A single lysine stood out on the face of the target, projecting from a helix into a cluster of aromatic and acidic side chains on the starting binder. The target was the bacterial protein GrpE, the nucleotide exchange factor of the chaperone DnaK, and the binder was a nanobody of 125 residues.

Target sequence: MFLNNKAKYSTEGTTSASSSEKQDNSSNQNKESSEVQGASSLSEEGAKIVALEAECATAQAKLLETHDRMLRIAADFENTRKRMEKEKADTRIYAIQEFAKDLLPVIDAFDKAMLAIENSQINFETEEGKKVAGIVEGVQLVSKVFQDTVKKHGIERLPGKDAPFNPSYHNAIAKVVDASYTQETVIDEFMAGYKIGDRILRTAMVRVGAPD

Starting nanobody: QVQLQESGGGLVQAGGSLRLSCAASGHTRLLFIMGWFRQAPGKEREFVGAIFKIDGDTSYADSVKDRFTISRDNAKNTVYLEMNNLKPEDTAVYYCAAVRRPPSDISPASNFKYWGQGTQVTVSS

Here is the predicted structure of the unmutated complex.
Amino acid sequence: MFLNNKAKYSTEGTTSASSSEKQDNSSNQNKESSEVQGASSLSEEGAKIVALEAECATAQAKLLETHDRMLRIAADFENTRKRMEKEKADTRIYAIQEFAKDLLPVIDAFDKAMLAIENSQINFETEEGKKVAGIVEGVQLVSKVFQDTVKKHGIERLPGKDAPFNPSYHNAIAKVVDASYTQETVIDEFMAGYKIGDRILRTAMVRVGAPD
Amino acid sequence: QVQLQESGGGLVQAGGSLRLSCAASGHTRLLFIMGWFRQAPGKEREFVGAIFKIDGDTSYADSVKDRFTISRDNAKNTVYLEMNNLKPEDTAVYYCAAVRRPPSDISPASNFKYWGQGTQVTVSS
């Protein structure tokens, strides 16, 4: 029933079966004298129909143009929205990145403090040593909590001692050649390297063992 | 001076369970991390897992996660490795390790200062 209306709506079916310039003049000639009196009104109605059809076609073309423009605007908005979400996520990482670089010396200071205590050969079982042990335990706790906290925010240590050497992660400041090595390997880490997400905050300063 | 002594190694069938112990003696007060490494014949010593003294937090190698559990008894200065669903590839000498300094990375063996003598674990199929 409605099958043909939509399909013929936009085709060249404007030569449609209802556009009948059918020249059936024999039935209309029975009222020729009264149509002569109304001939101008019939001619005016014919011109009105043509004008209305043109106006309808123009309105439909404008509707299609407006709809297409709306679809383009919607697509552009969605593309802009996606780009802005990505820029927002990247900005969050960039905002933290410089702060995270400034936190690395704090981590280094904890490492240095613990190494100095280990090298001091303090006997922690004496009365003097027990006083120092409490301080050391406090520093151990703060260091653990700090490292857990920075890790939670995406700051991760780069592979260090015993890892294969990687120029993106490691700055080799010393090299040892020995046949026991099968590949370039980090044998000492003088300063740890760190990353946040995919970005390097600082490369590790390392000694590399290499085959030869 | 810190001394570590492993025990509990032996022969076990695949799918079986075994519990290793590591007793620490000497100047043990400030040991921060105690852990387990293993070395299969012809392979490098590899990280198995570790436990932090201060909060009991544990970390495991991916290959043993969900099968191995580390626990501790601080009164006895002893750390345990509970190994379940053992596989032939778990065959190795198991070493207890400890360190006072909190390393930023706990998986390299070189970051641990004190070592036990090792105990053999053999998993037969």

Nothing was measured in a laboratory: every structure and every outcome came from computational prediction. Each step mutated the parent sequence, meaning the best design up to that point. Residues were numbered sequentially along each chain, with no antibody numbering scheme.

All three binding loops took part at the outset. CDR1 lay against the target's Phe124 and the helix running from Ala133 to Lys144. CDR2 gathered around that lysine, and CDR3 reached from target Met114 and Glu118 across to Arg157, Lys161 and Asp162.

## Step 1: I106T

Predicted binding worsened with I106T. The binder's Ile106, in CDR3, had made no consistent contact with the target, yet with threonine there the nanobody could no longer be placed on GrpE with confidence.

The contacts did not explain this. The isoleucine may have supported the loop's own shape in a way that the smaller, more polar threonine could not. The starting design remained the parent sequence.

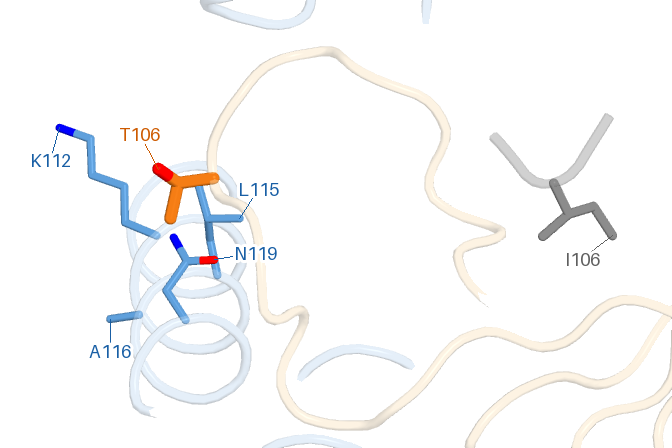
I106T is shown with the variant laid onto the earlier design's pose, the old side chain in gray, the new one in orange, and target Lys112, Leu115, Ala116 and Asn119 in blue. Only one of the repeated predictions is pictured each time, with dashes for its possible hydrogen bonds; the text goes by what most predictions agree on, which may be fewer bonds.

## Step 2: S104D

Once S104D was made, the binder was expected to grip the target far more loosely than the parent sequence did. Ser104 of CDR3 had rested against target Arg157, whereas the aspartate variant had no reliable bound arrangement.

An acid beside an arginine might have suggested a salt bridge, but a carboxylate is costly to strip of water, and the surroundings may not have repaid that cost. The mutation was dropped.

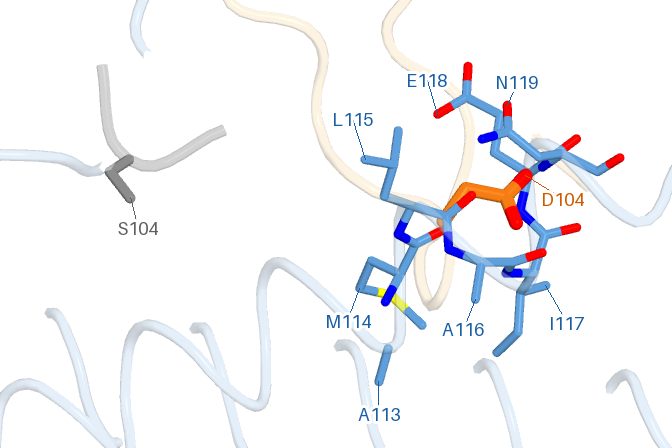
S104D is shown with the variant superposed on the earlier design's pose, alongside target residues Ala113 through Asn119.

## Step 3: F32N

For F32N, the computed call was no real difference. In CDR1, Phe32 had lain against target Gln140 and Lys144. Asparagine kept only the Gln140 contact, while the binder's Ile54 came to touch Lys144.

The ring therefore seemed dispensable in this background, perhaps because a neutral amide suited the glutamine and CDR2 still covered the lysine. With nothing gained, Phe32 stayed.

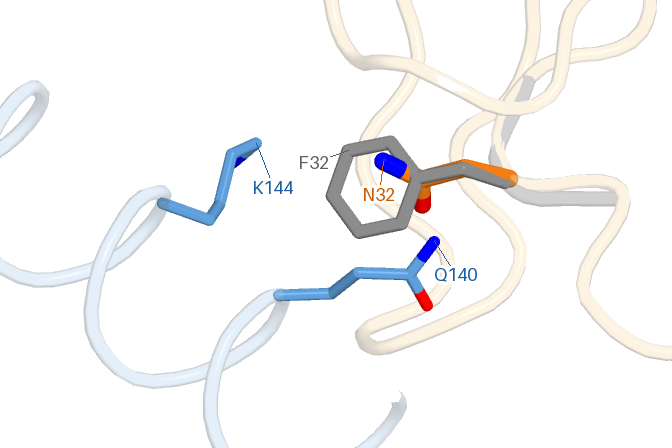
F32N is shown with target Gln140 and Lys144.

## Step 4: N111E

Against the target, the N111E variant was predicted to perform on par with the parent sequence. The binder's Asn111, in CDR3, only grazed target Arg157, and glutamate did the same.

No salt bridge appeared, so placing an opposite charge nearby was apparently not enough to make a useful pair. The parent sequence was unchanged.

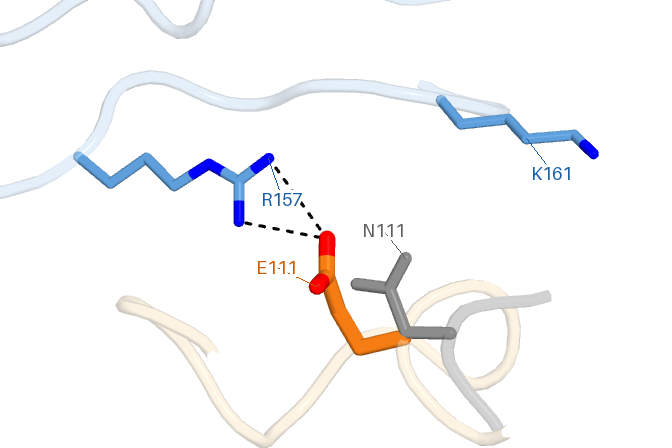
N111E is shown with target Arg157 and Lys161.

## Step 5: S104W

Modelled binding improved greatly with S104W. Where the CDR3 serine had touched only Arg157, tryptophan fitted among target Ile107, Gln147, Val150, Lys151, Ile155, Glu156, Arg157 and Tyr194, and made a backbone hydrogen bond to Lys151. These residues appeared to form a pocket, partly hydrophobic and partly lined by long polar side chains, that a broad ring could fill.

Elsewhere, the binder's Pro102 gained a backbone hydrogen bond to target Gln147, and its Tyr114 a hydrogen bond to target Glu118. There were apparent costs too: binder Asp55 lost its salt bridge to Lys144, and binder Arg101 approached the like charge of Arg157. The S104W variant became the parent sequence.

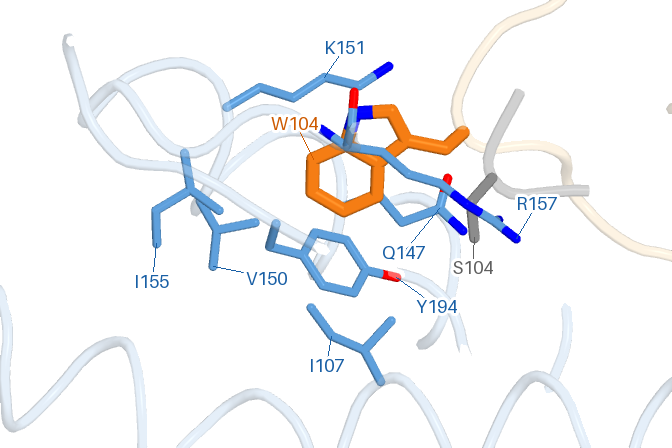
S104W is shown with target Ile107, Gln147, Val150, Lys151, Ile155, Arg157 and Tyr194.

## Step 6: F32D

With F32D in place, the binder was predicted to hold the target far more loosely than the new parent sequence did. The phenylalanine's packing against target Gln140 and Lys144 shrank to a glancing contact with Gln140. Binder Leu30 also lost target Ala133, and binder Pro102 lost Gln140. The CDR2 aspartates, Asp55 and Asp57, gained salt bridges to Lys144, though Asp55 also neared the target's Asp148.

Since the similarly sized asparagine had been tolerated, although in an earlier parent, charge was a likelier cause than loss of the ring. This target helix already carried the acids Glu137 and Asp148. Phe32 was retained.

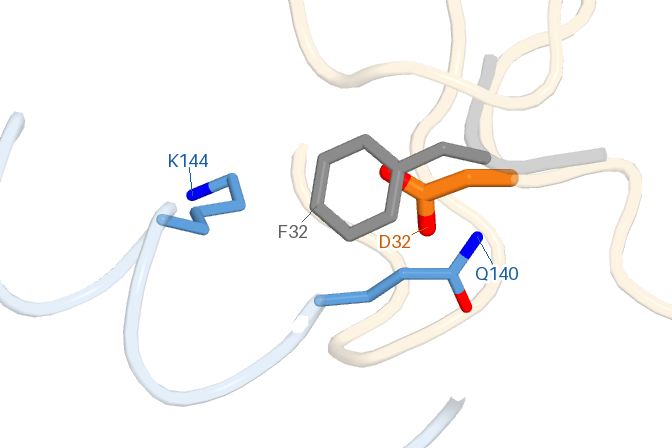
F32D is shown with target Gln140 and Lys144.

## Step 7: R29N and F32G

For R29N with F32G, both in CDR1, the predicted call was worse. Arg29 had leaned on target Ala133 and formed a salt bridge with Glu137. Asparagine instead met target Phe124 and hydrogen-bonded to Glu125, while glycine at position 32 scarcely reached Gln140.

The binder's Lys113 and Tyr114 lost their polar links to target Glu118, although the CDR2 aspartates paired with Lys144. Either the lost arginine or the lost ring could have mattered, and their effects could not be separated. Neither mutation was kept.

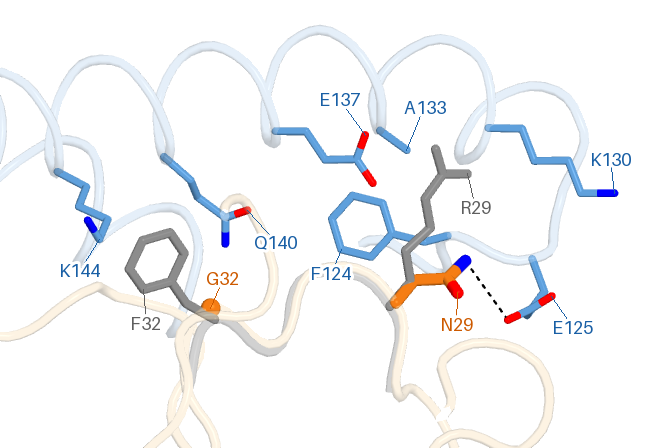
R29N and F32G are shown with target Phe124, Glu125, Ala133, Glu137, Gln140 and Lys144.

## Step 8: W104L

Against the target, the W104L variant performed far worse than the parent sequence in the prediction. Leucine still touched target Gln147, Arg157 and Tyr194, but no longer reached Ile107, Val150, Lys151, Ile155 or Glu156. The backbone hydrogen bonds from binder positions 102 and 104 disappeared as well.

Hydrophobic character alone thus seemed insufficient, and the pocket probably called for the length and flat face of an aromatic ring. Salt bridges gained between CDR2 and Lys144 did not compensate, and Trp104 stayed.

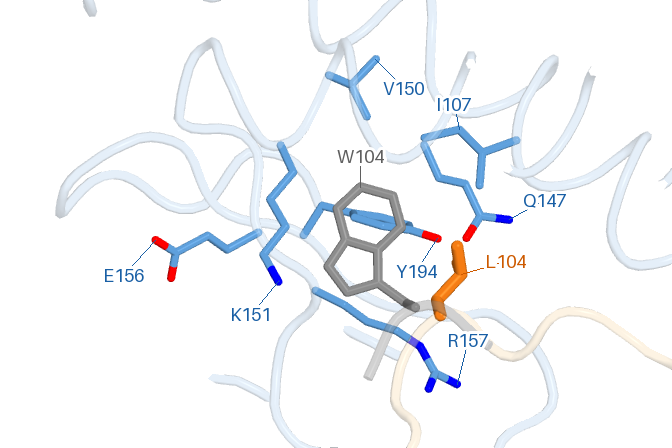
W104L is shown with target Ile107, Gln147, Val150, Lys151, Glu156, Arg157 and Tyr194.

## Step 9: R100G

Computed binding worsened sharply with R100G. Arg100 of CDR3 had rested against target Glu118 and made a backbone hydrogen bond to Gln140. Glycine preserved the hydrogen bond but lost the packing, and in CDR1 Leu30 came away from target Ala133 and Glu137.

Glycine both removes a side chain and frees the backbone, so a looser CDR3 may have disturbed the seating of the neighbouring loop. The mutation was discarded.

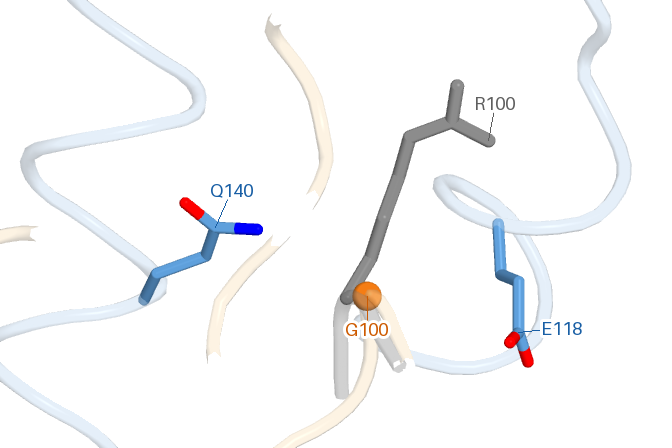
R100G is shown with target Glu118 and Gln140.

## Step 10: R29D and Y114L

Once R29D and Y114L were made, the expected grip was much weaker than that of the parent sequence. In CDR1, aspartate gave up the arginine's contact with target Ala133 and its salt bridge to Glu137, lying instead against Phe124 and near the like charge of Glu125. In CDR3, leucine could not replace the tyrosine's hydrogen bond to target Glu118 and found no lasting contact. Binder Lys113 also lost its salt bridge to that glutamate.

Both mutations removed partners of target acids, a plausible reason for the decline, though neither could be blamed alone. The parent sequence stood.

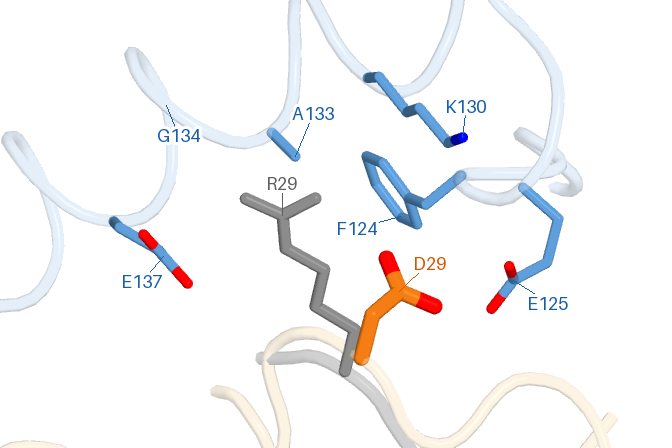
R29D is shown with target Phe124, Glu125, Lys130, Ala133, Gly134 and Glu137.

## Step 11: V99Y and P102T

For the CDR3 pair V99Y and P102T, the computed call was worse. Val99 had only brushed target Glu118, and tyrosine formed a hydrogen bond to it, but binder Tyr114 lost its own bond to the same residue. Threonine at 102 kept the backbone hydrogen bond to target Gln147 while exchanging proline's packing against Met114 and Gln140 for contact with Lys144.

The new contacts largely replaced old ones and did not clearly account for the decline. Both mutations were left behind.

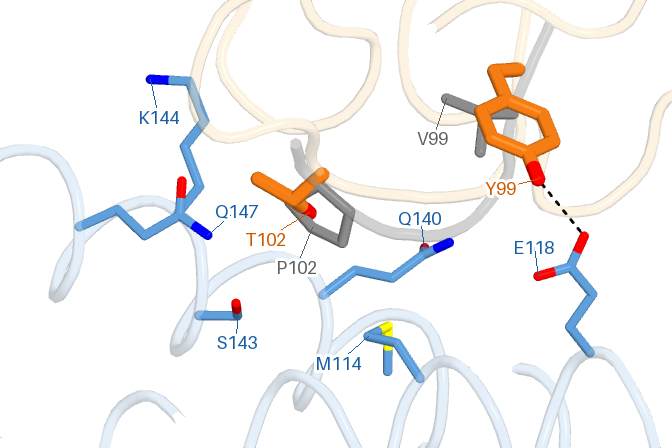
V99Y and P102T are shown with target Met114, Glu118, Gln140, Ser143, Lys144 and Gln147.

## Step 12: P102N and K113N

Against the target, the variant carrying P102N and K113N was modelled as roughly level with the parent sequence. The binder's Asn102 held the backbone hydrogen bond to target Gln147 without proline's packing. Its Asn113, also in CDR3, still lay against target Glu118 but formed no salt bridge. Meanwhile the CDR2 aspartates gained salt bridges to Lys144.

Neither the proline ring nor the charge at 113 appeared essential, although gains and losses could have cancelled. The pair was not adopted.

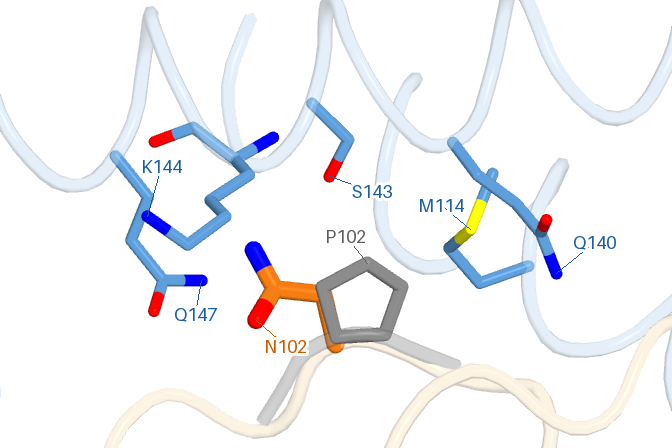
P102N is shown with target Met114, Gln140, Ser143, Lys144 and Gln147.

## Step 13: P102Y and W104Y

Predicted binding improved with P102Y and W104Y together. The binder's Tyr102 left proline's contacts with target Met114 and Gln140 and lay along Lys144, Gln147 and Asp148. It kept the backbone hydrogen bond to Gln147 and added hydrogen bonds to Asp148 and Lys151.

Binder Tyr104 touched the same pocket residues as tryptophan and retained the backbone bond to target Lys151. It added another to Gln147, plus a hydrogen bond to the backbone of Ile155. The CDR2 aspartates also bridged to Lys144, with Asp57 near the like charge of target Asp148.

Tyrosine offers a ring for packing and a hydroxyl for hydrogen bonding, which probably suited this mixed surface. The credit belonged to the pair, since neither was tried alone, and both entered the parent sequence.

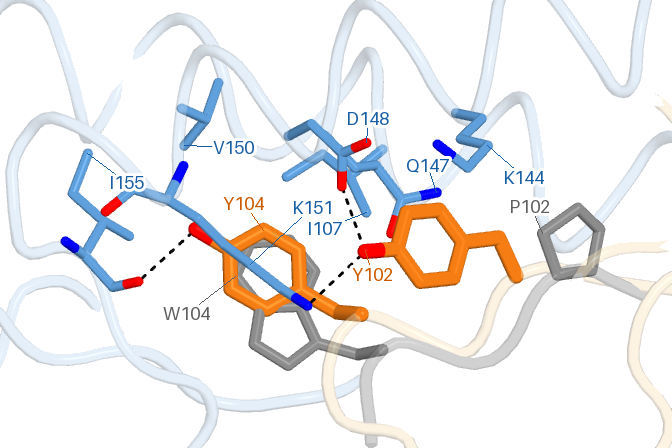
P102Y and W104Y are shown with target Ile107, Lys144, Gln147, Asp148, Val150, Lys151 and Ile155.

## Step 14: F52Y

After F52Y, the binder was expected to hold the target more loosely than the parent sequence did. Phe52 of CDR2 had lain against target Lys144, and tyrosine did likewise. The difference appeared in CDR3, where Tyr102 and Tyr104 both lost their backbone hydrogen bonds to target Gln147.

The added hydroxyl gained no partner on the target and may have nudged the nanobody out of register, though the local contact offered no explanation. Phe52 was kept.

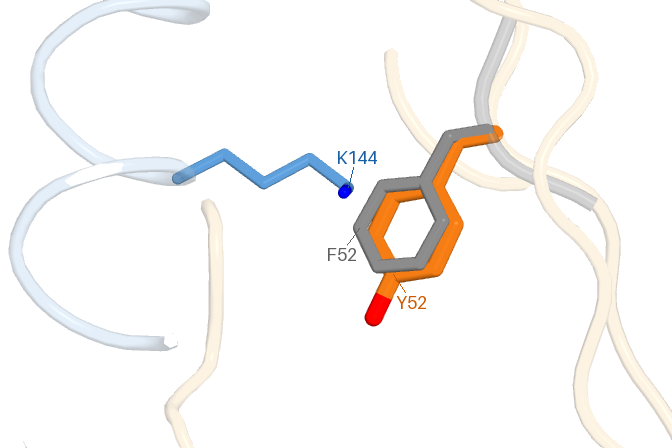
F52Y is shown with target Lys144.

## Step 15: D55N and R100Y

For D55N with R100Y, the predicted call was little or no difference. In CDR2, asparagine lost the aspartate's salt bridge and kept only slight contact with target Lys144. In CDR3, Tyr100 preserved the backbone hydrogen bond to target Gln140 and packed against Glu118, which arginine no longer did in this parent. Binder Arg29 gained a salt bridge to target Glu125, while binder Leu30 lost contact with Glu137.

Set beside R100G, this suggested that position 100 needed a substantial side chain more than a positive charge, though the two mutations might have offset each other. Neither was carried forward.

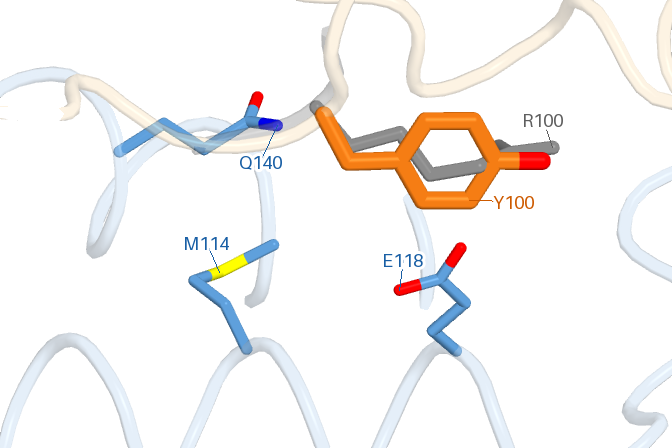
R100Y is shown with target Met114, Glu118 and Gln140.

## The final design and the site

The best design was the one from step 13, which differed from the start by P102Y and S104Y. It was predicted to bind far better than the starting nanobody, with a confidently modelled interface.

Final sequence: QVQLQESGGGLVQAGGSLRLSCAASGHTRLLFIMGWFRQAPGKEREFVGAIFKIDGDTSYADSVKDRFTISRDNAKNTVYLEMNNLKPEDTAVYYCAAVRRYPYDISPASNFKYWGQGTQVTVSS

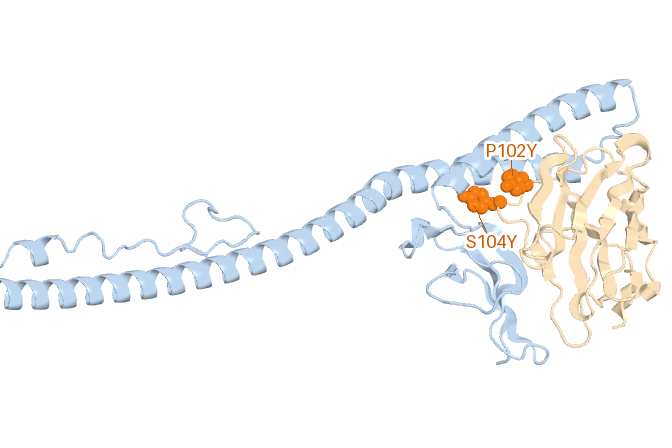
The whole final complex is shown with the target in pale blue, the binder in pale orange, and the side chains that differ from the start as orange spheres.

Above all, the predictions favored a large aromatic residue at binder position 104, tryptophan or tyrosine, reaching target Ile107, Val150, Ile155 and Tyr194. The preferred combination placed tyrosines at both 102 and 104, adding hydrogen bonds around target Gln147, Asp148, Lys151 and Ile155.

Around that anchor, the favored binder kept a bulky residue at 100, Arg29 and Leu30 against target Phe124 and Ala133, and Phe32 and Phe52 against Lys144. Salt bridges from CDR2 to that conspicuous lysine appeared in better and worse variants alike, so they were a poor guide.

The predictions disfavored serine, leucine or aspartate at binder position 104, aspartate at 32, glycine at 100, tyrosine at 52 and threonine at 106. They also went against both pairs that replaced Arg29, and against V99Y with P102T. Overall, they favored filling the pocket with an aromatic ring and preserving the loops around it over adding acidic side chains near the target's positive charges.